# Fitting a nanobody to a CopC family protein

The nanobody covers a patch of strands and neighbouring loops on a copper resistance CopC family protein from a candidate division NC10 bacterium. This surface mixes charged side chains, exposed hydrophobic ones and backbone groups able to form hydrogen bonds.

The target sequence: MSPRALRLALAVAAGIIWACETGIPPAQGHAIILESEPRQDATVATPKRLVLRFNSRLEKPLCSVQLVGGPRQRPVALLRPEADAAPDTLAYPLPPLEPGSYKVRWKVMAADGHVTEGAVPFTVTGAAPAQK

The starting nanobody: QVQLVESGGGSVQPGESLRLSCQASGRITRLYIMAWYRQAPGKQRELVARIALDGRTYYGDSAWGRFTISRDNTRNTVYLQMTSLNVEDTAVYYCNGIRAVRGDWLTILDYWGRGTQVTVSS

Co-folded model of the target and the binder:
Amino acid sequence: MSPRALRLALAVAAGIIWACETGIPPAQGHAIILESEPRQDATVATPKRLVLRFNSRLEKPLCSVQLVGGPRQRPVALLRPEADAAPDTLAYPLPPLEPGSYKVRWKVMAADGHVTEGAVPFTVTGAAPAQK
Amino acid sequence: QVQLVESGGGSVQPGESLRLSCQASGRITRLYIMAWYRQAPGKQRELVARIALDGRTYYGDSAWGRFTISRDNTRNTVYLQMTSLNVEDTAVYYCNGIRAVRGDWLTILDYWGRGTQVTVSS
């Protein structure tokens, strides 16, 4: 019996329990995106990789990722996915991207069979990142 | 088209075992995922187990520790070995198969069998 593991589970459950007690359970899909590179709504100068990490193992042959953007909002051909990515992660090297707005469109199947999809918008800057 | 035909259901007593089989047939019989679902009266359909073409498995909560999924890719067949059955396992068990079609965007196609009844009583 692990009191530390039980306490961590209770902490997460406590947040969910509060949402349920207010009459709206949290909508939890089985493949929820946890992290992305670039991050959602980020402005970046020279992104080298596209990384999407989920909360569960993916059935990668049943997953798809597309990138659209740039000044003319065109599809960007993604290279072969990185073969050594973790089971919960889809990763692609990026070609050089023109400055502009981009959107990653993704569709994934989690190991339990649920299909989810979503988008990650980001911006590539035309100027060196002379932030502030 | 792909057809899925289940067999091996029936009536048993608590504690006994059953083995379900499901064979895929038709023009495209290689399914990336094969799975067993079940639906008891008055309940929603639930996942029992899934198995990928490469043998990776996933078990739903109701099956954990008691049921084993396996597949024979040369026969396009999936099996569910059920042990230590109890009355709560009474349900129609459905075979499910999934393949993907790649076009401009990924299309996931799934196929369902008609189901086989499993009854655990007295």

Residues are numbered sequentially along each chain, without an antibody numbering scheme. Every structure here is computed, and each effect is judged from the modelled interface with no laboratory measurement.

At the start, all three binding loops reach the target. In CDR1, Tyr32 and Ile33 cover target Glu59, Pro61 and Leu62. Around CDR2, Arg50 and Tyr58 meet the target loop carrying Ala111 and Asp112, while Arg56 pairs with target Glu59. CDR3 lies against the strands, with Trp105 spread over target Ser64, Gln66, Arg105, Trp106 and Lys107. Each design is compared with the current lead, initially this starting nanobody.

## The target's loops

What happens with histidine in place of Ala100, in the binder's CDR3? The edit is predicted to be tolerated, with no real gain, so the lead stays. Alanine only grazes target Pro61 and Leu62, whereas histidine rests against Leu62 and the binder shifts. The larger side chain apparently finds room without improving the overall fit.

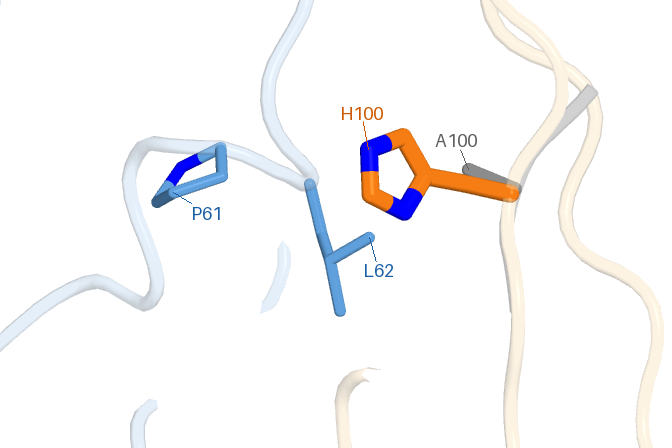
Histidine (orange) in place of Ala100 (gray) near target Pro61 and Leu62 (blue), with the old binder laid onto the new pose. Only one of the repeated predictions is pictured each time, with dashes for its possible hydrogen bonds; the text counts only contacts that most of the models share.

And aspartate in place of Arg50, in CDR2? This is predicted to destabilize the complex severely, and it is dropped. Arginine hydrogen-bonds to the backbone of target Ala111 and lies against Asp112. With aspartate, the binder can no longer be placed reliably. A short acidic side chain probably cannot replace that bond, and it may also be repelled by target Asp112.

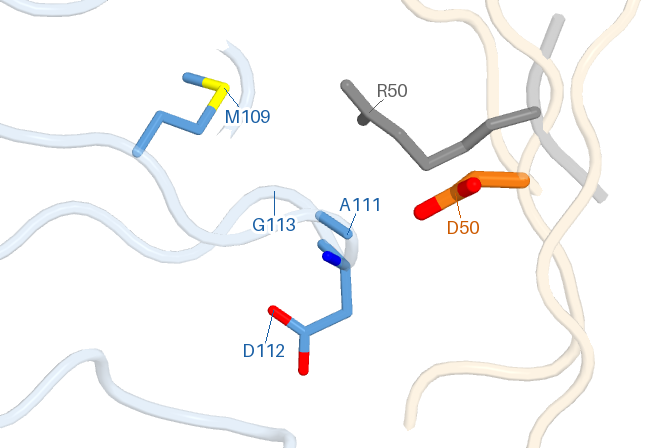
Aspartate in place of Arg50, with target Met109, Ala111, Asp112 and Gly113.

## CDR3 along the strands

How does CDR3 respond to leucine in place of Arg102 together with glutamate in place of Leu106? The pair is predicted to be damaging and is not kept. Arg102 has only a glancing contact with target Cys63 and Ser64. Leu106 sits against target Leu62, Cys63 and Ser64 and makes a backbone hydrogen bond to Lys107. The new design's placement is uncertain. Putting a charge beside the hydrophobic target Leu62 is a plausible cost, but the two edits cannot be separated.

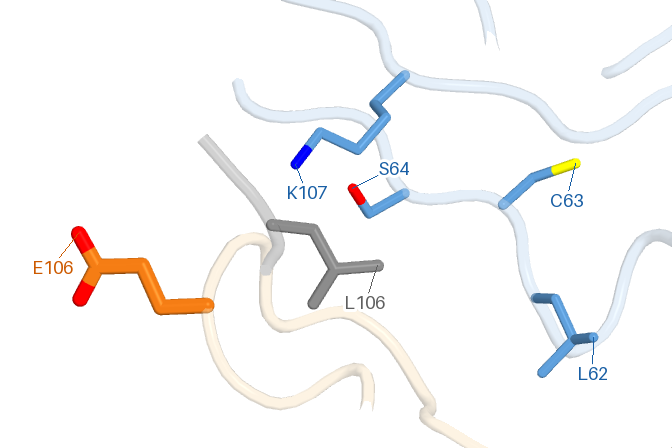
Glutamate in place of Leu106, with target Leu62, Cys63, Ser64 and Lys107.

What about valine in place of Leu106, on its own? It is predicted to stabilize the complex, and this design becomes the current lead. Valine keeps the contact with target Leu62 and the backbone bond to Lys107, and adds a backbone bond to Ser64. The binder shifts, and its Thr57 gains a backbone hydrogen bond to target Arg57. Valine is shorter than leucine and favors an extended backbone, which may help CDR3 align with the target's strands.

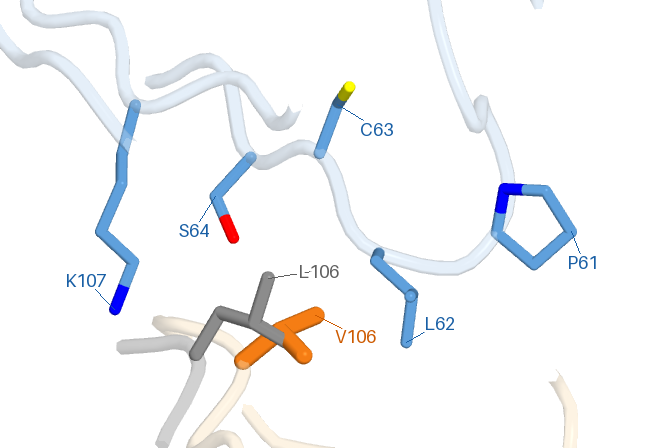
Valine in place of Leu106, with target Pro61, Leu62, Cys63, Ser64 and Lys107.

## Charged positions in CDR2 and CDR3

What follows from tyrosine in place of Arg56, in CDR2? Predicted stability is about the same, so the Val106 design remains the lead. Arginine forms a salt bridge with target Glu59 but also sits near the like charge of target Arg57. Tyrosine leans on that target arginine, which now pairs with binder Asp54. Meanwhile, binder Thr57 loses its backbone bond and binder Ile98 leaves target Met109. The gains and losses seem to cancel.

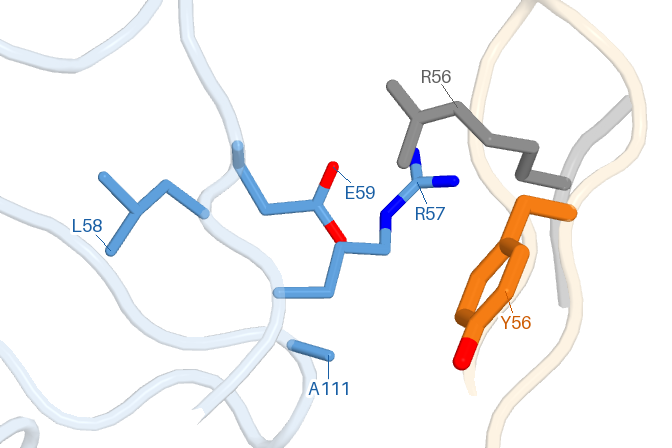
Tyrosine in place of Arg56, with target Arg57, Leu58, Glu59 and Ala111.

What does glycine in place of Arg102 do in CDR3? It is predicted to be advantageous and joins Val106 in the current lead. Neither residue holds a steady contact with the target, so direct contacts do not explain the gain. Nearby, binder Asp104 gains a hydrogen bond and close contact with target Gln66. Glycine allows backbone angles that other residues resist, and may let the loop settle more comfortably.

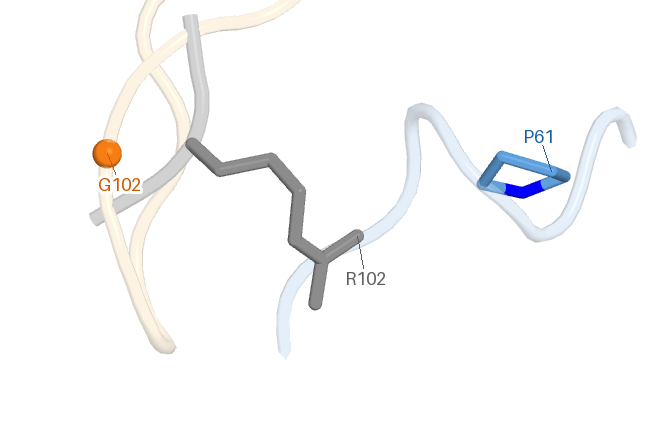
Glycine in place of Arg102, with target Pro61.

Back in CDR2, how does alanine in place of Arg50 fare? It is predicted to be very damaging, and arginine stays. Alanine has no side-chain donor for the backbone of target Ala111 and little reach toward Asp112, and no dependable arrangement of the complex emerges. Since alanine is neutral, repulsion is unlikely to be the whole explanation for the aspartate result. Losing arginine's own contacts appears to be enough.

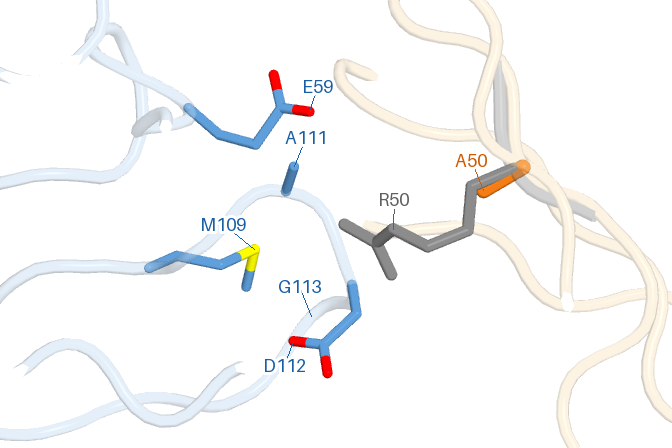
Alanine in place of Arg50, laid onto the earlier design's pose, with target Glu59, Ala111, Asp112 and Gly113.

What changes with serine in place of Asp104, in CDR3? The edit is predicted to be tolerated but brings no advantage, and the lead keeps aspartate. Serine still hydrogen-bonds to target Gln66, although it gives up aspartate's broader contact with that residue. Glutamine is uncharged, so a small polar partner seems sufficient.

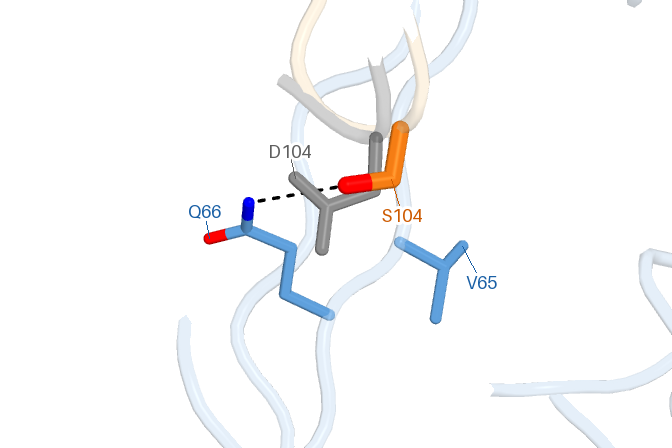
Serine in place of Asp104, with target Val65 and Gln66.

## Around target Arg57, Glu59 and Met109

What comes of valine in place of Ile33 in CDR1, combined with alanine in place of Ile108 in CDR3? Together they are predicted to destabilize the complex greatly, and both are discarded. In the lead, Ile33 lies against target Glu59 and Ile108 against target Met109. With both shortened, the binder has no clear position. Lost packing is the likely cause, though either edit or both could be responsible.

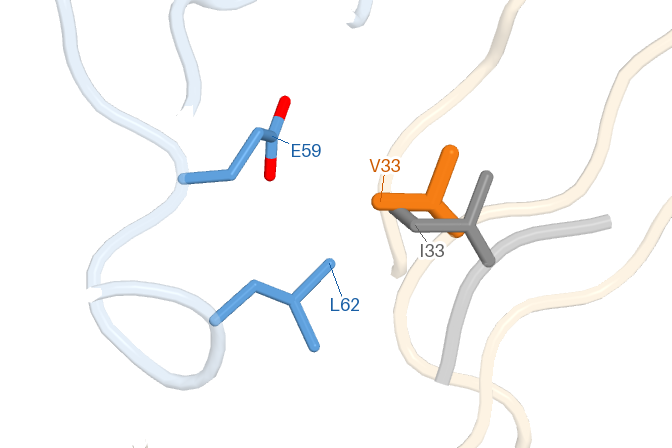
Valine in place of Ile33, with target Glu59 and Leu62.

What if the binder takes tyrosine in place of Arg56 along with glycine in place of Ala100? This design is predicted to stabilize the complex, and both edits enter the current lead. Tyrosine replaces a like-charge encounter with packing against target Arg57. As before, binder Asp54 gains a salt bridge to that arginine while binder Thr57 loses its bond to it. Gly100 only brushes target Leu62, where alanine also brushed Pro61. Tyrosine alone made no difference on an earlier lead, so the gain may come from glycine or from the combination, but the contacts do not settle this.

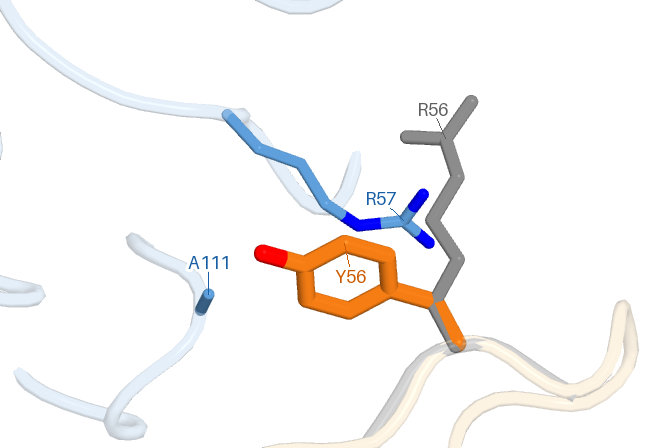
Tyrosine in place of Arg56 near target Arg57 and Ala111, with the old binder laid onto the new pose.

## The CDR2 face

How does the binder fare with tyrosine in place of Arg50 and leucine in place of Tyr58? The pair is predicted to be highly damaging, so the lead is unchanged. Arg50 bonds to the backbone of target Ala111 and touches Asp112 and Gly113, while Tyr58 covers target Ala111 and Asp112. The new Tyr50 keeps the Ala111 bond and adds one to target Glu59, but Leu58 reaches only Asp112.

The binder also shifts. Its Ile33 and Tyr56 gain contacts, but its Ile98 and Val106 leave target Leu62, and its Asp104 loses the bond to target Gln66. Attractive local contacts may therefore come at the expense of CDR3, although neither edit can be blamed alone.

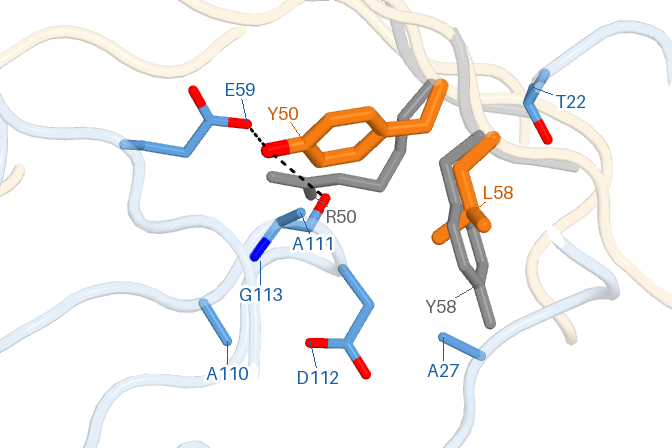
Tyrosine in place of Arg50 and leucine in place of Tyr58 near target Glu59, Ala111, Asp112 and Gly113, with the old binder laid onto the new pose.

And threonine in place of Arg50, by itself? It is predicted to destabilize the complex sharply and is set aside. Where arginine engages target Ala111, Asp112 and Gly113, the threonine design yields no trustworthy placement. Threonine can donate a hydrogen bond, but it is probably too short, and it offers no positive charge to this acidic neighbourhood.

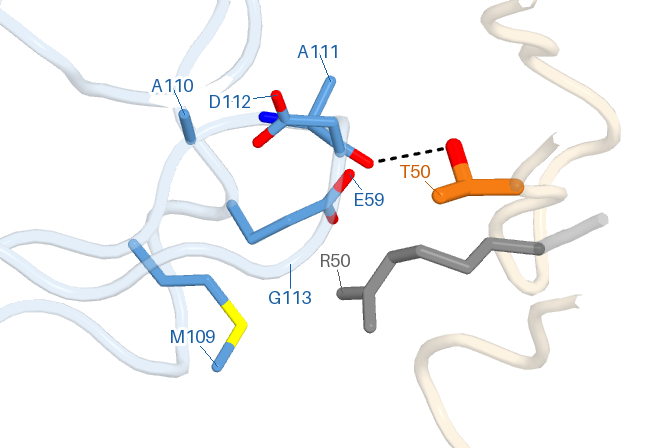
Threonine in place of Arg50, with target Glu59, Ala111, Asp112 and Gly113.

What is the effect of glutamate in place of Tyr56? It is predicted to be tolerated, leaving things about level, and the lead retains tyrosine. Despite its opposite charge, glutamate scarcely meets target Arg57, on which tyrosine rested. Binder Asp54 loses its salt bridge to that arginine and binder Thr57 regains its backbone bond. This part of the target seems to accept several roughly equivalent arrangements.

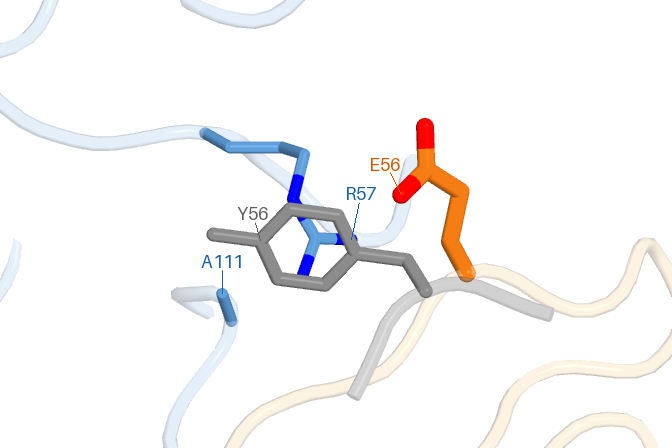
Glutamate in place of Tyr56, with target Arg57 and Ala111.

What about leucine in place of Ala52, also in CDR2? The edit is predicted to be severely damaging and is not carried forward. Alanine makes only light contact with target Arg57 and Glu59, whereas leucine presses against Glu59 and the binder moves. Binder Ile33 gains contact with target Leu62, but binder Arg50 loses target Gly113. The extra bulk probably pushes the binder out of a better position.

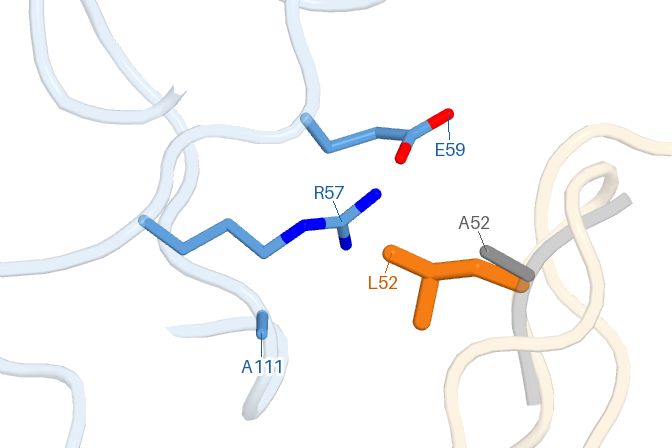
Leucine in place of Ala52, with target Arg57, Glu59 and Ala111.

## CDR3 beside target Leu62

What happens with tyrosine in place of Gly100? It is predicted to destabilize the complex, so glycine stays. Glycine hardly reaches target Leu62. The tyrosine ring covers both target Pro61 and Leu62, but binder Val106 loses its own contact with Leu62. The new contact may be displacing a more useful one.

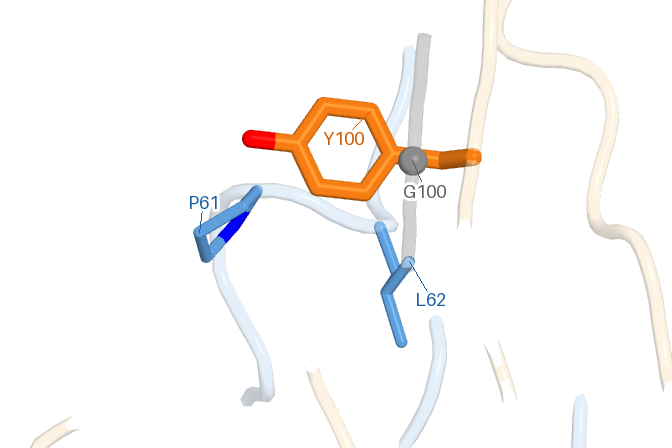
Tyrosine in place of Gly100, with target Pro61 and Leu62.

How does glycine in place of Val106 compare with the lead? It is predicted to be very damaging, and valine is retained. Valine contacts target Leu62 and makes backbone bonds to Ser64 and Lys107, while glycine merely skims the latter two. The binder shifts, bringing its Val101 to target Leu62 and its Trp105 to target Val65, while its Asp104 lets go of target Gln66. Glycine could in principle make the same backbone bonds, so their loss suggests that the side chain holds this stretch in position.

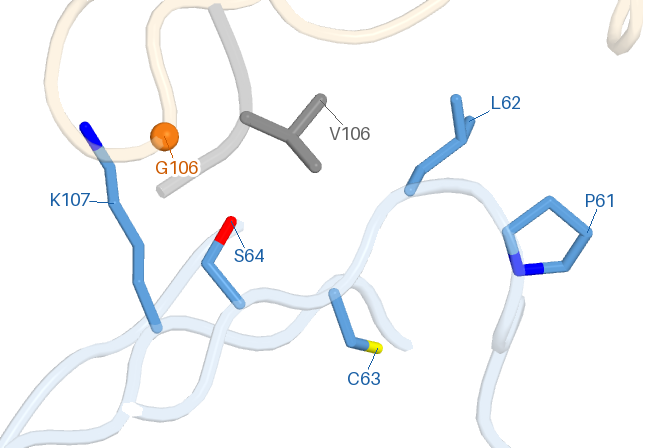
Glycine in place of Val106, with target Leu62, Ser64 and Lys107.

And alanine in place of Val106? This too is predicted to destabilize the complex greatly, and the lead stands. Alanine lacks valine's contact with target Leu62, and the backbone bonds to target Ser64 and Lys107 fade to faint contacts. Binder Trp105 gains a hydrogen bond to target Glu117, while binder Asp104 loses its packing against target Gln66. A methyl group appears too small to anchor the loop.

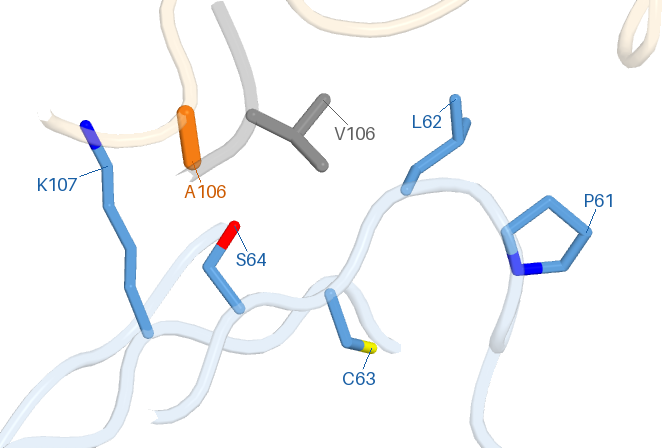
Alanine in place of Val106, with target Leu62, Ser64 and Lys107.

## The whole interface

The best design carries tyrosine in place of Arg56, glycine in place of both Ala100 and Arg102, and valine in place of Leu106. Its complex is predicted to be far more stable than the starting one, and its interface is modelled with confidence.

Its sequence: QVQLVESGGGSVQPGESLRLSCQASGRITRLYIMAWYRQAPGKQRELVARIALDGYTYYGDSAWGRFTISRDNTRNTVYLQMTSLNVEDTAVYYCNGIRGVGGDWVTILDYWGRGTQVTVSS

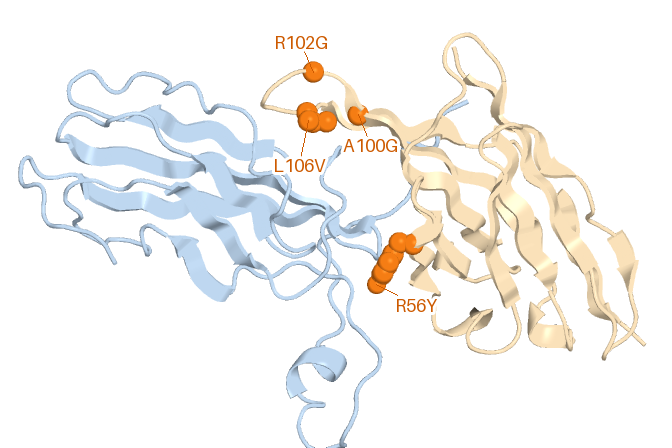
The final complex, with the target pale blue, the binder pale orange and the side chains that differ from the start as orange spheres.

So what does this target want from a binder? The predictions most clearly favor arginine at binder position 50, reaching the backbone of target Ala111 beside Asp112, and valine at 106, touching target Leu62 while its backbone bonds to Ser64 and Lys107. Every design that replaces Arg50 fares far worse. At 106, leucine does less well than valine, and alanine and glycine do much worse.

The predictions also favor keeping binder Ile33, Ile108 and Tyr58, though these were changed only in paired edits. Binder Tyr32, Ile98 and Trp105 contribute to the modelled interface but remain untested. There is more freedom at binder position 56, and at 104 either aspartate or serine can bond to target Gln66.

Elsewhere on the binder, the predictions favor small residues: alanine at 52, glycine at 102 and, less certainly, glycine at 100. They argue against leucine at 52 or tyrosine at 100, where added bulk makes new contacts but disturbs those already in place.